Target, the mite allergen Blo t 5: MKFAIVLIACFAASVLAQEHKPKKDDFRNEFDHLLIEQANHAIEKGEHQLLYLQHQLDELNENKSKELQEKIIRELDVVCAMIEGAQGALERELKRTDLNILERFNYEEAQTLSKILLKDLKETEQKVKDIQTQ

Starting binder, a nanobody (VHH): EVQLLESGGGLVQPGGSLRLSCAASGFFIIYHAMSWVRQAPGKGPEWVSGIGAARGITYYADSVKGRFTISRDNSKNTLYLQMNSLRAEDTAVYYCARLYGFLPDGDIEYRGQGTLVTVSS

Modelled complex:
Amino acid sequence: MKFAIVLIACFAASVLAQEHKPKKDDFRNEFDHLLIEQANHAIEKGEHQLLYLQHQLDELNENKSKELQEKIIRELDVVCAMIEGAQGALERELKRTDLNILERFNYEEAQTLSKILLKDLKETEQKVKDIQTQ
Amino acid sequence: EVQLLESGGGLVQPGGSLRLSCAASGFFIIYHAMSWVRQAPGKGPEWVSGIGAARGITYYADSVKGRFTISRDNSKNTLYLQMNSLRAEDTAVYYCARLYGFLPDGDIEYRGQGTLVTVSS
């Protein structure tokens, strides 16, 4: 349990030094590093899409365009499918018994974030669907 | 556009308390590791406290452990630092920062303008 806290203390000094440190040091092999980076990318795209869709929701409330409504729903469906794919991959990796503490932590955090993000995306989709359009 | 806006600083006597707030916009704080960093006059920055993404595991520098509490309200997209039992050496400008990665051990991606805390008799 304290291992991650020790690593945080070591990395606190690097905040003073400069540029970002990649997260690949948390993983002992290239496959796990690439997989977690792909999961992080999916989460980042989903967060960006959620911000964008929430702005589009405001526009839709103002103009009530059915075309805009359908476009927003299609974009959301694509993003949700991407997140669901990431969840499947994370679920498979979390069944492994060979993960160290940091590897398991990163996979667990990605899984938790994807679940929260997917819930938020679907709630926004429902708000979009509930708008009466022309 | 990512913005972080700190507030709640001020003048307080030793032993007093303050609560700092950081209103975030342009992102959702639940998806990011966040931290408080302080800079005393004429000194370099010092990491104070951090909170991880998602589950929100909290971390503290030894100098503030037991006195300061980091927290967030994801529905208000706001990060907090409750500071109790303040000492003169806590005098600094306090910055809210978004960090790279899930743990609050990454590089600063964004920080705010800061809020001044002065602990003086």

The site lay mainly on two helical stretches of the target. The binder's CDR1 loop covered target Glu47, Asp120 and nearby leucines, CDR2 met target Glu108, Glu109, Thr112 and Leu113, and CDR3 reached target Asn40, Phe105 and Ala110. Residues are numbered sequentially along each chain, not by an antibody scheme. All structures and binding effects described here were computed, and none was measured. Each mutant was built from and compared with the baseline, the best design up to that point.

## Mutant 1: position 28

Arginine in place of binder Phe28 left predicted binding essentially unchanged. The backbone hydrogen bond to target Glu47 and the packing against Leu51 survived a shift in pose, while contact with Leu50 was lost. Arginine's long aliphatic stem may have partly substituted for the ring. Phe28 was retained.

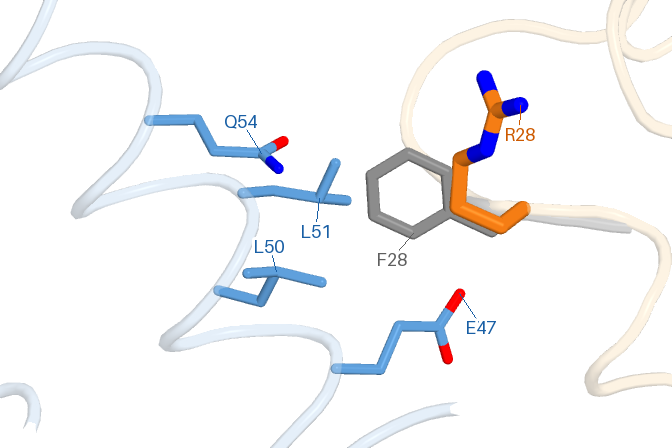
Arginine (orange) in place of Phe28 (gray), with target Glu47, Leu50, Leu51 and Gln54 in blue. The close-ups each come from a single predicted structure, whose polar contacts are dashed; the text follows the consensus of the predictions, so the two can differ.

## Mutant 2: position 54

With arginine in place of Ala54 in CDR2, predicted affinity fell sharply. The alanine had rested against target Thr112 and Leu113, whereas the mutant could not be placed reliably on the target. A long, charged side chain probably fitted poorly in this space, and the edit was dropped.

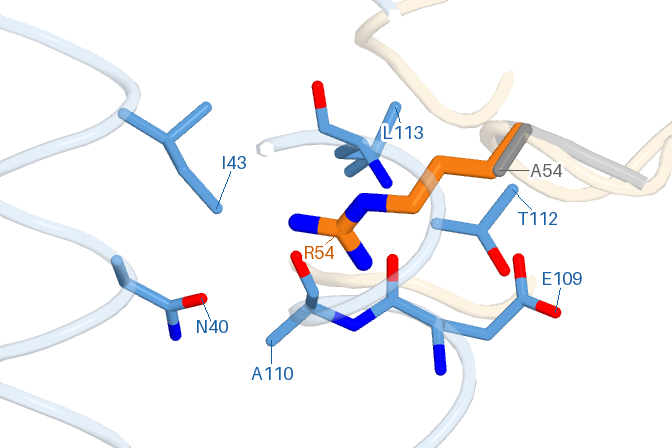
Arginine in place of Ala54, overlaid on the baseline pose near target Glu109, Thr112 and Leu113.

## Mutant 3: positions 31 and 101

Phenylalanine in place of Tyr31 in CDR1, together with glutamate in place of Gly101 in CDR3, gave a much poorer predicted binder. Tyr31 had packed against target Glu47, Leu113 and Leu117 and hydrogen-bonded to Asp120, while Gly101 had no stable contact. No dependable pose emerged. The missing hydroxyl, the new charge or lost glycine flexibility could have been responsible, and neither edit was kept.

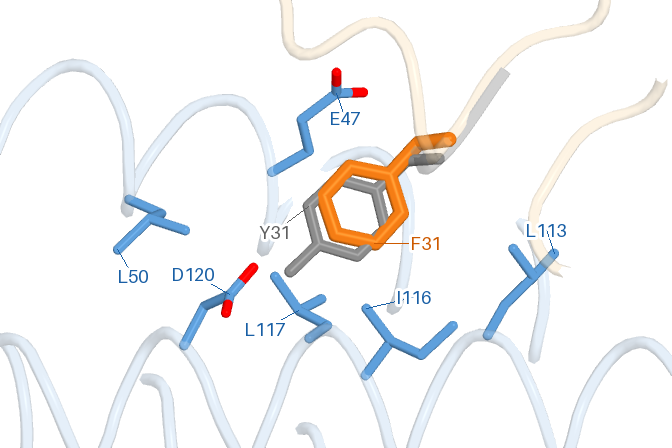
Phenylalanine in place of Tyr31, near target Glu47, Leu113, Leu117 and Asp120.

## Mutant 4: position 31

Isoleucine in place of binder Tyr31 greatly reduced predicted binding and left the pose uncertain. This short, branched side chain has neither a ring to span the target leucines nor a hydroxyl for target Asp120, which plausibly accounted for the loss. The starting design remained the baseline.

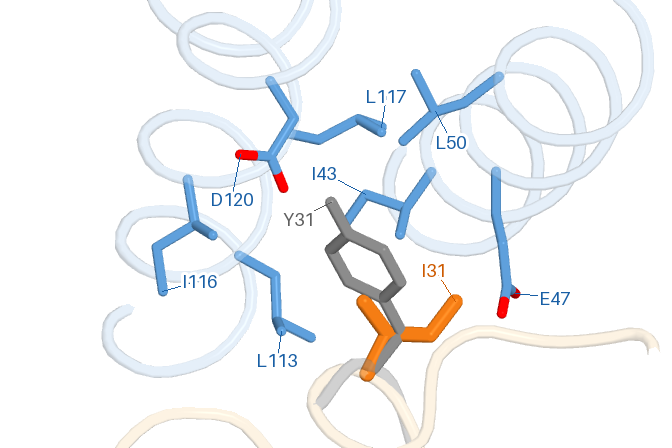
Isoleucine in place of Tyr31, overlaid on the baseline pose near target Glu47, Leu113, Leu117 and Asp120.

## Mutant 5: position 103

The mutant with alanine in place of Leu103 in CDR3 was predicted to bind better and became the baseline. Both side chains lay against target Phe105, but the pose shifted and binder Phe102 gained contact with target Ile43. The smaller residue may have let the neighbouring ring settle more fully.

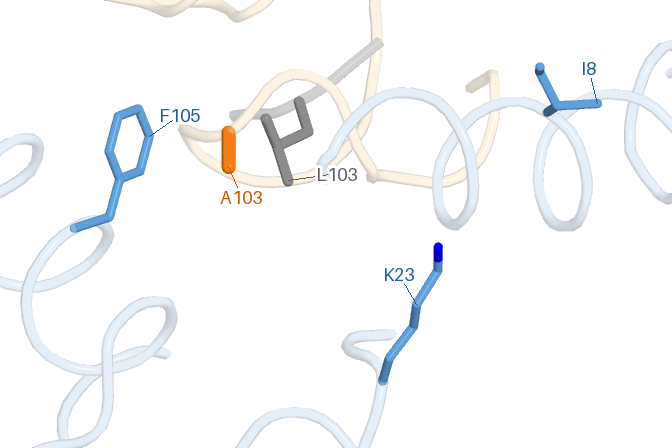
Alanine in place of Leu103, with target Ile8, Lys23 and Phe105.

## Mutant 6: positions 52 and 100

Predicted affinity rose with serine in place of Gly52 in CDR2 and arginine in place of Tyr100 in CDR3. Gly52 had grazed target Glu109, and serine also brushed Phe105. Tyr100 had leaned on target His20, whereas arginine found no consistent partner.

The backbone of binder Ala53 gained a hydrogen bond to target Glu109, and binder Arg55 now bonded to the target's Phe105 backbone and packed against Glu108. This suggested a better-seated CDR2, although neither edit could be credited alone. Both were carried forward.

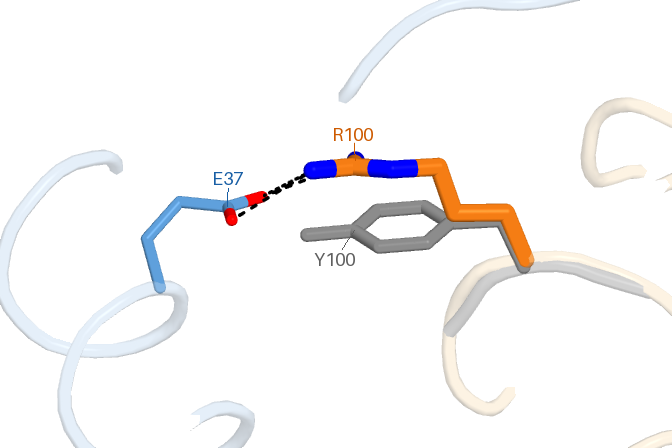
Arginine in place of Tyr100, with target Glu37 and the previous binder overlaid on the new pose.

## Mutant 7: position 28

Isoleucine in place of binder Phe28 reduced predicted binding and was not adopted. It preserved the backbone bond to target Glu47 and the packing with Leu50 and Leu51, but the pose moved and binder Ile30 lost contact with target Ile116. Hydrophobicity alone was apparently insufficient, suggesting that shape mattered.

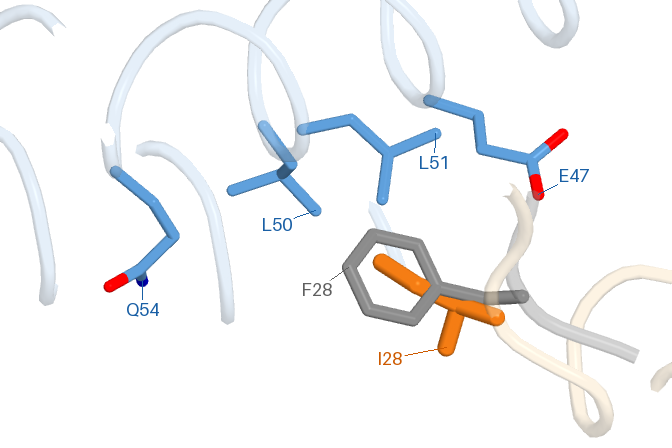
Isoleucine in place of Phe28, beside target Glu47, Leu50 and Leu51.

## Mutant 8: position 28

With histidine in place of Phe28, the binder was predicted to bind far worse. In a shifted pose, it lost the backbone bond and the leucine packing, only skimming target Glu47, Leu51 and Gln54. The smaller, more polar ring seemed ill suited to this patch, and Phe28 stayed.

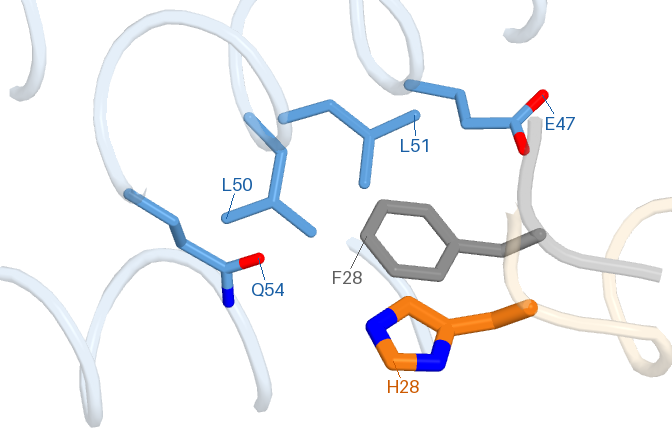
Histidine in place of Phe28, with target Glu47, Leu50, Leu51 and Gln54.

## Mutant 9: position 100

Glutamine in place of Arg100 in CDR3 made a poorer predicted binder, so arginine was kept. The pose changed, but neither residue touched the target consistently, and direct contacts did not explain the result. Longer-range attraction between arginine and the target's acidic residues was one possibility.

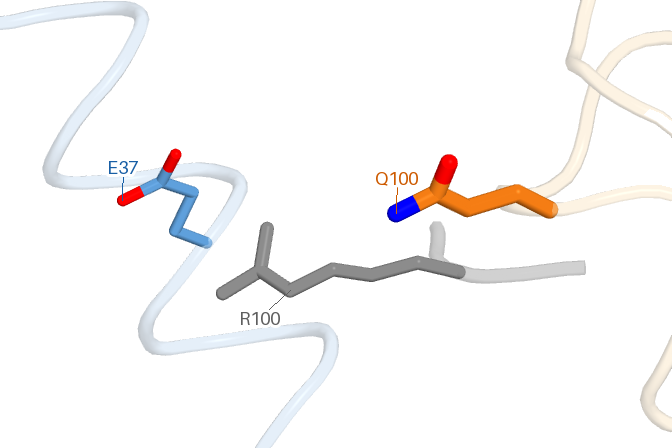
Glutamine in place of Arg100, with target Glu37.

## Mutant 10: position 59

Predicted binding was improved by methionine in place of Tyr59 in CDR2, and the edit joined the baseline. Tyrosine had made only marginal contact with target Phe105, and methionine had no lasting contact at all, leaving the gain unexplained.

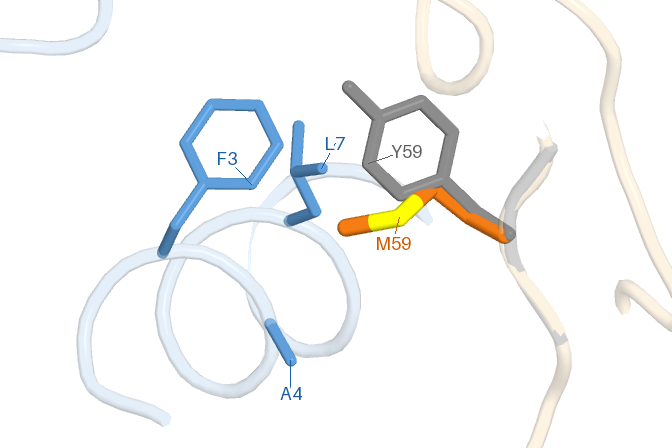
Methionine in place of Tyr59, with target Phe3, Ala4 and Leu7 and the previous binder overlaid on the new pose.

## Mutant 11: position 103

Leucine in place of binder Ala103, a return to the starting residue, raised predicted affinity and was carried forward. Alanine had reached only target Phe105, while leucine also met Asp26. As the pose shifted, binder Phe28 and Ile30 lost target Leu50 and Ile116 respectively, and the binder's own Glu109 approached the like-charged target Glu44. Since alanine had been favored earlier, the preferred size here probably depended on the intervening edits.

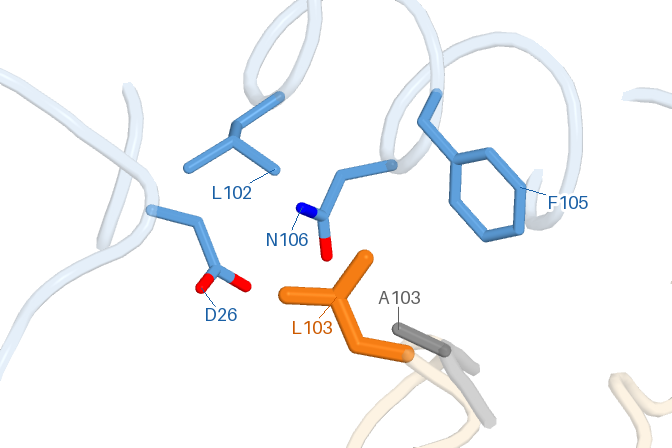
Leucine in place of Ala103, with target Asp26, Leu102, Phe105 and Asn106.

## Mutant 12: position 104

Asparagine in place of Pro104 in CDR3 caused a large fall in predicted affinity. Proline's contact with target Phe105 disappeared, the pose moved, and binder Ser52, Ala54 and Arg55 lost the hydrogen bonds they had by then formed with target Glu109. Added packing by binder Phe28, Ile30 and Arg55 did not compensate. Proline, which was retained, may have stiffened CDR3 in a shape that also positioned CDR2.

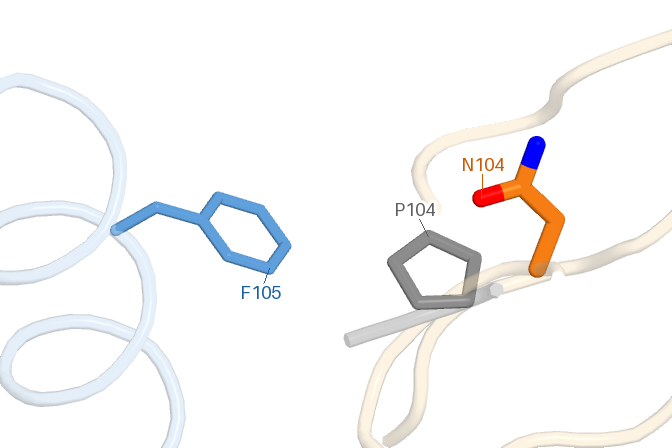
Asparagine in place of Pro104, with target Phe105.

## Mutant 13: position 54

Arginine in place of binder Ala54, now on the updated baseline, strongly reduced predicted binding and was discarded. It still contacted target Thr112 and Leu113 and added Ile116. However, the pose shifted, binder positions 53 and 54 lost their backbone bonds to target Glu109, and binder Arg55 lost its bond to target Phe105 and its packing with Glu108. The extra bulk likely displaced CDR2.

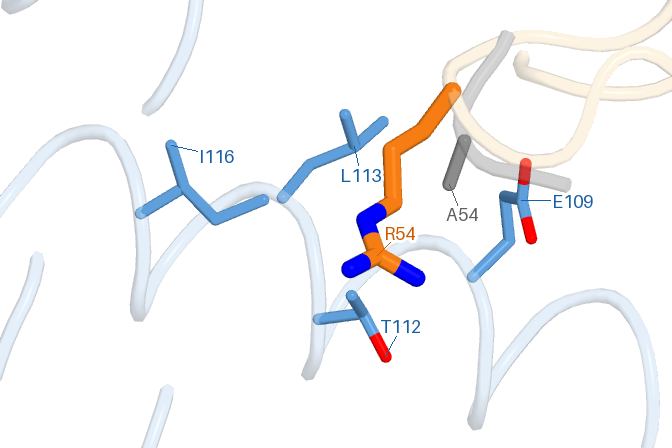
Arginine in place of Ala54, with target Glu109, Thr112, Leu113 and Ile116 and the previous binder overlaid on the new pose.

## Mutant 14: position 102

Predicted binding was about the same with asparagine in place of Phe102 in CDR3. The ring had contacted target Ile36, Asn40, Ile43, Glu109, Ala110 and Leu113. Of these, asparagine kept only Glu109, but it hydrogen-bonded to the side chain and backbone of target Asn106. These bonds appeared to offset the lost packing, and the baseline stood.

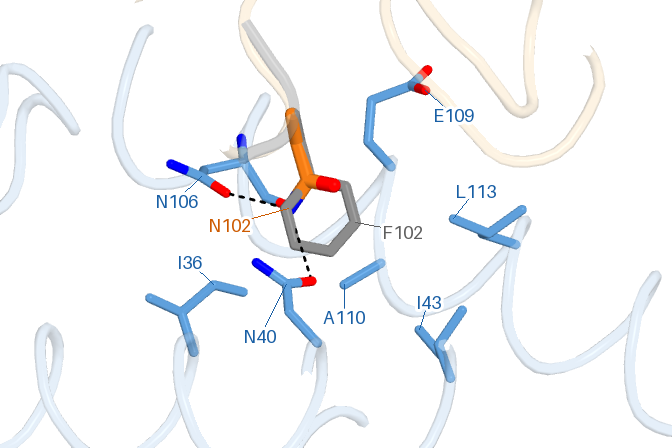
Asparagine in place of Phe102, with target Ile36, Asn40, Ile43, Asn106 and Glu109.

## Mutant 15: position 31

Leucine in place of binder Tyr31 lowered predicted affinity and was not kept. It still met target Glu47 and Leu113 but lost Leu50, Leu117 and the hydrogen bond to Asp120. Binder Phe28 and Ile30 regained packing, while Ser52 and Arg55 lost hydrogen bonds to target Glu109. Leucine seemed to supply only part of tyrosine's reach and none of its polar pairing.

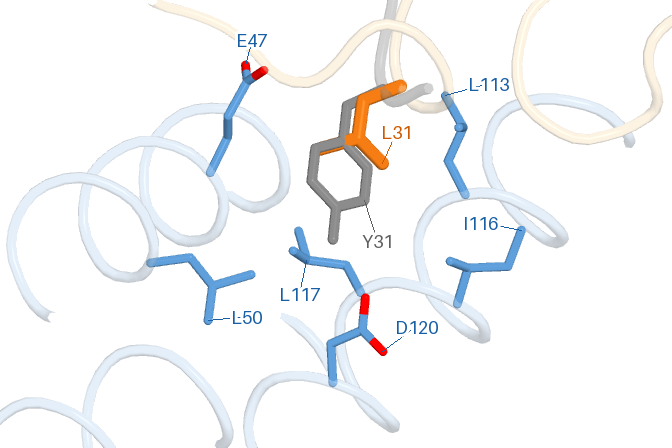
Leucine in place of Tyr31, with target Glu47, Leu50, Leu113, Leu117 and Asp120.

## Final design and target preferences

Mutant 11 was the best design and was predicted to bind far better than the start, with a confidently modelled interface. It carried serine in place of Gly52, methionine in place of Tyr59 and arginine in place of Tyr100.

Final sequence: EVQLLESGGGLVQPGGSLRLSCAASGFFIIYHAMSWVRQAPGKGPEWVSGISAARGITMYADSVKGRFTISRDNSKNTLYLQMNSLRAEDTAVYYCARLRGFLPDGDIEYRGQGTLVTVSS

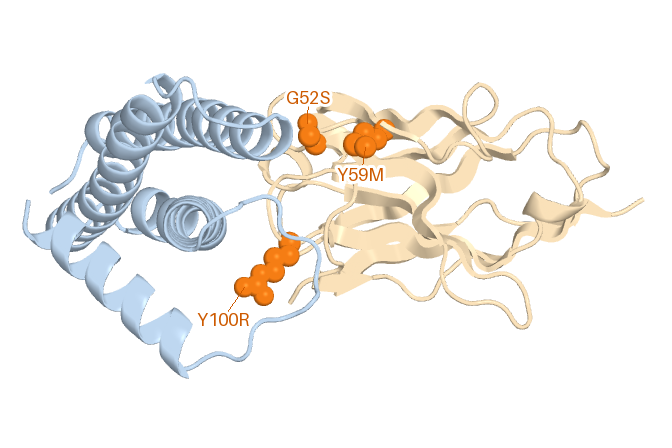
The final complex, with the target in pale blue, the binder in pale orange and the side chains that differ from the start as orange spheres.

In CDR1, the predictions favored tyrosine at position 31, combining a ring against the target leucines with a hydrogen bond to target Asp120. Binder His32 and the backbone of position 28 bonded to target Glu47. Position 28 accepted phenylalanine or, on the starting design, arginine.

In CDR2, they favored small residues at positions 52 to 54, hydrogen-bonded to target Glu109, followed by binder Arg55 in salt bridges with target Glu108 and Glu109. In CDR3, they favored Pro104 and, in the final context, Leu103 against target Phe105, while position 102 accepted either aromatic packing or asparagine's hydrogen bonds. Binder Met59 and Arg100 were preferred despite lacking stable contacts.

The predictions argued against aliphatic replacements for binder Tyr31, isoleucine or histidine at position 28, asparagine at position 104, and arginine's bulk at position 54.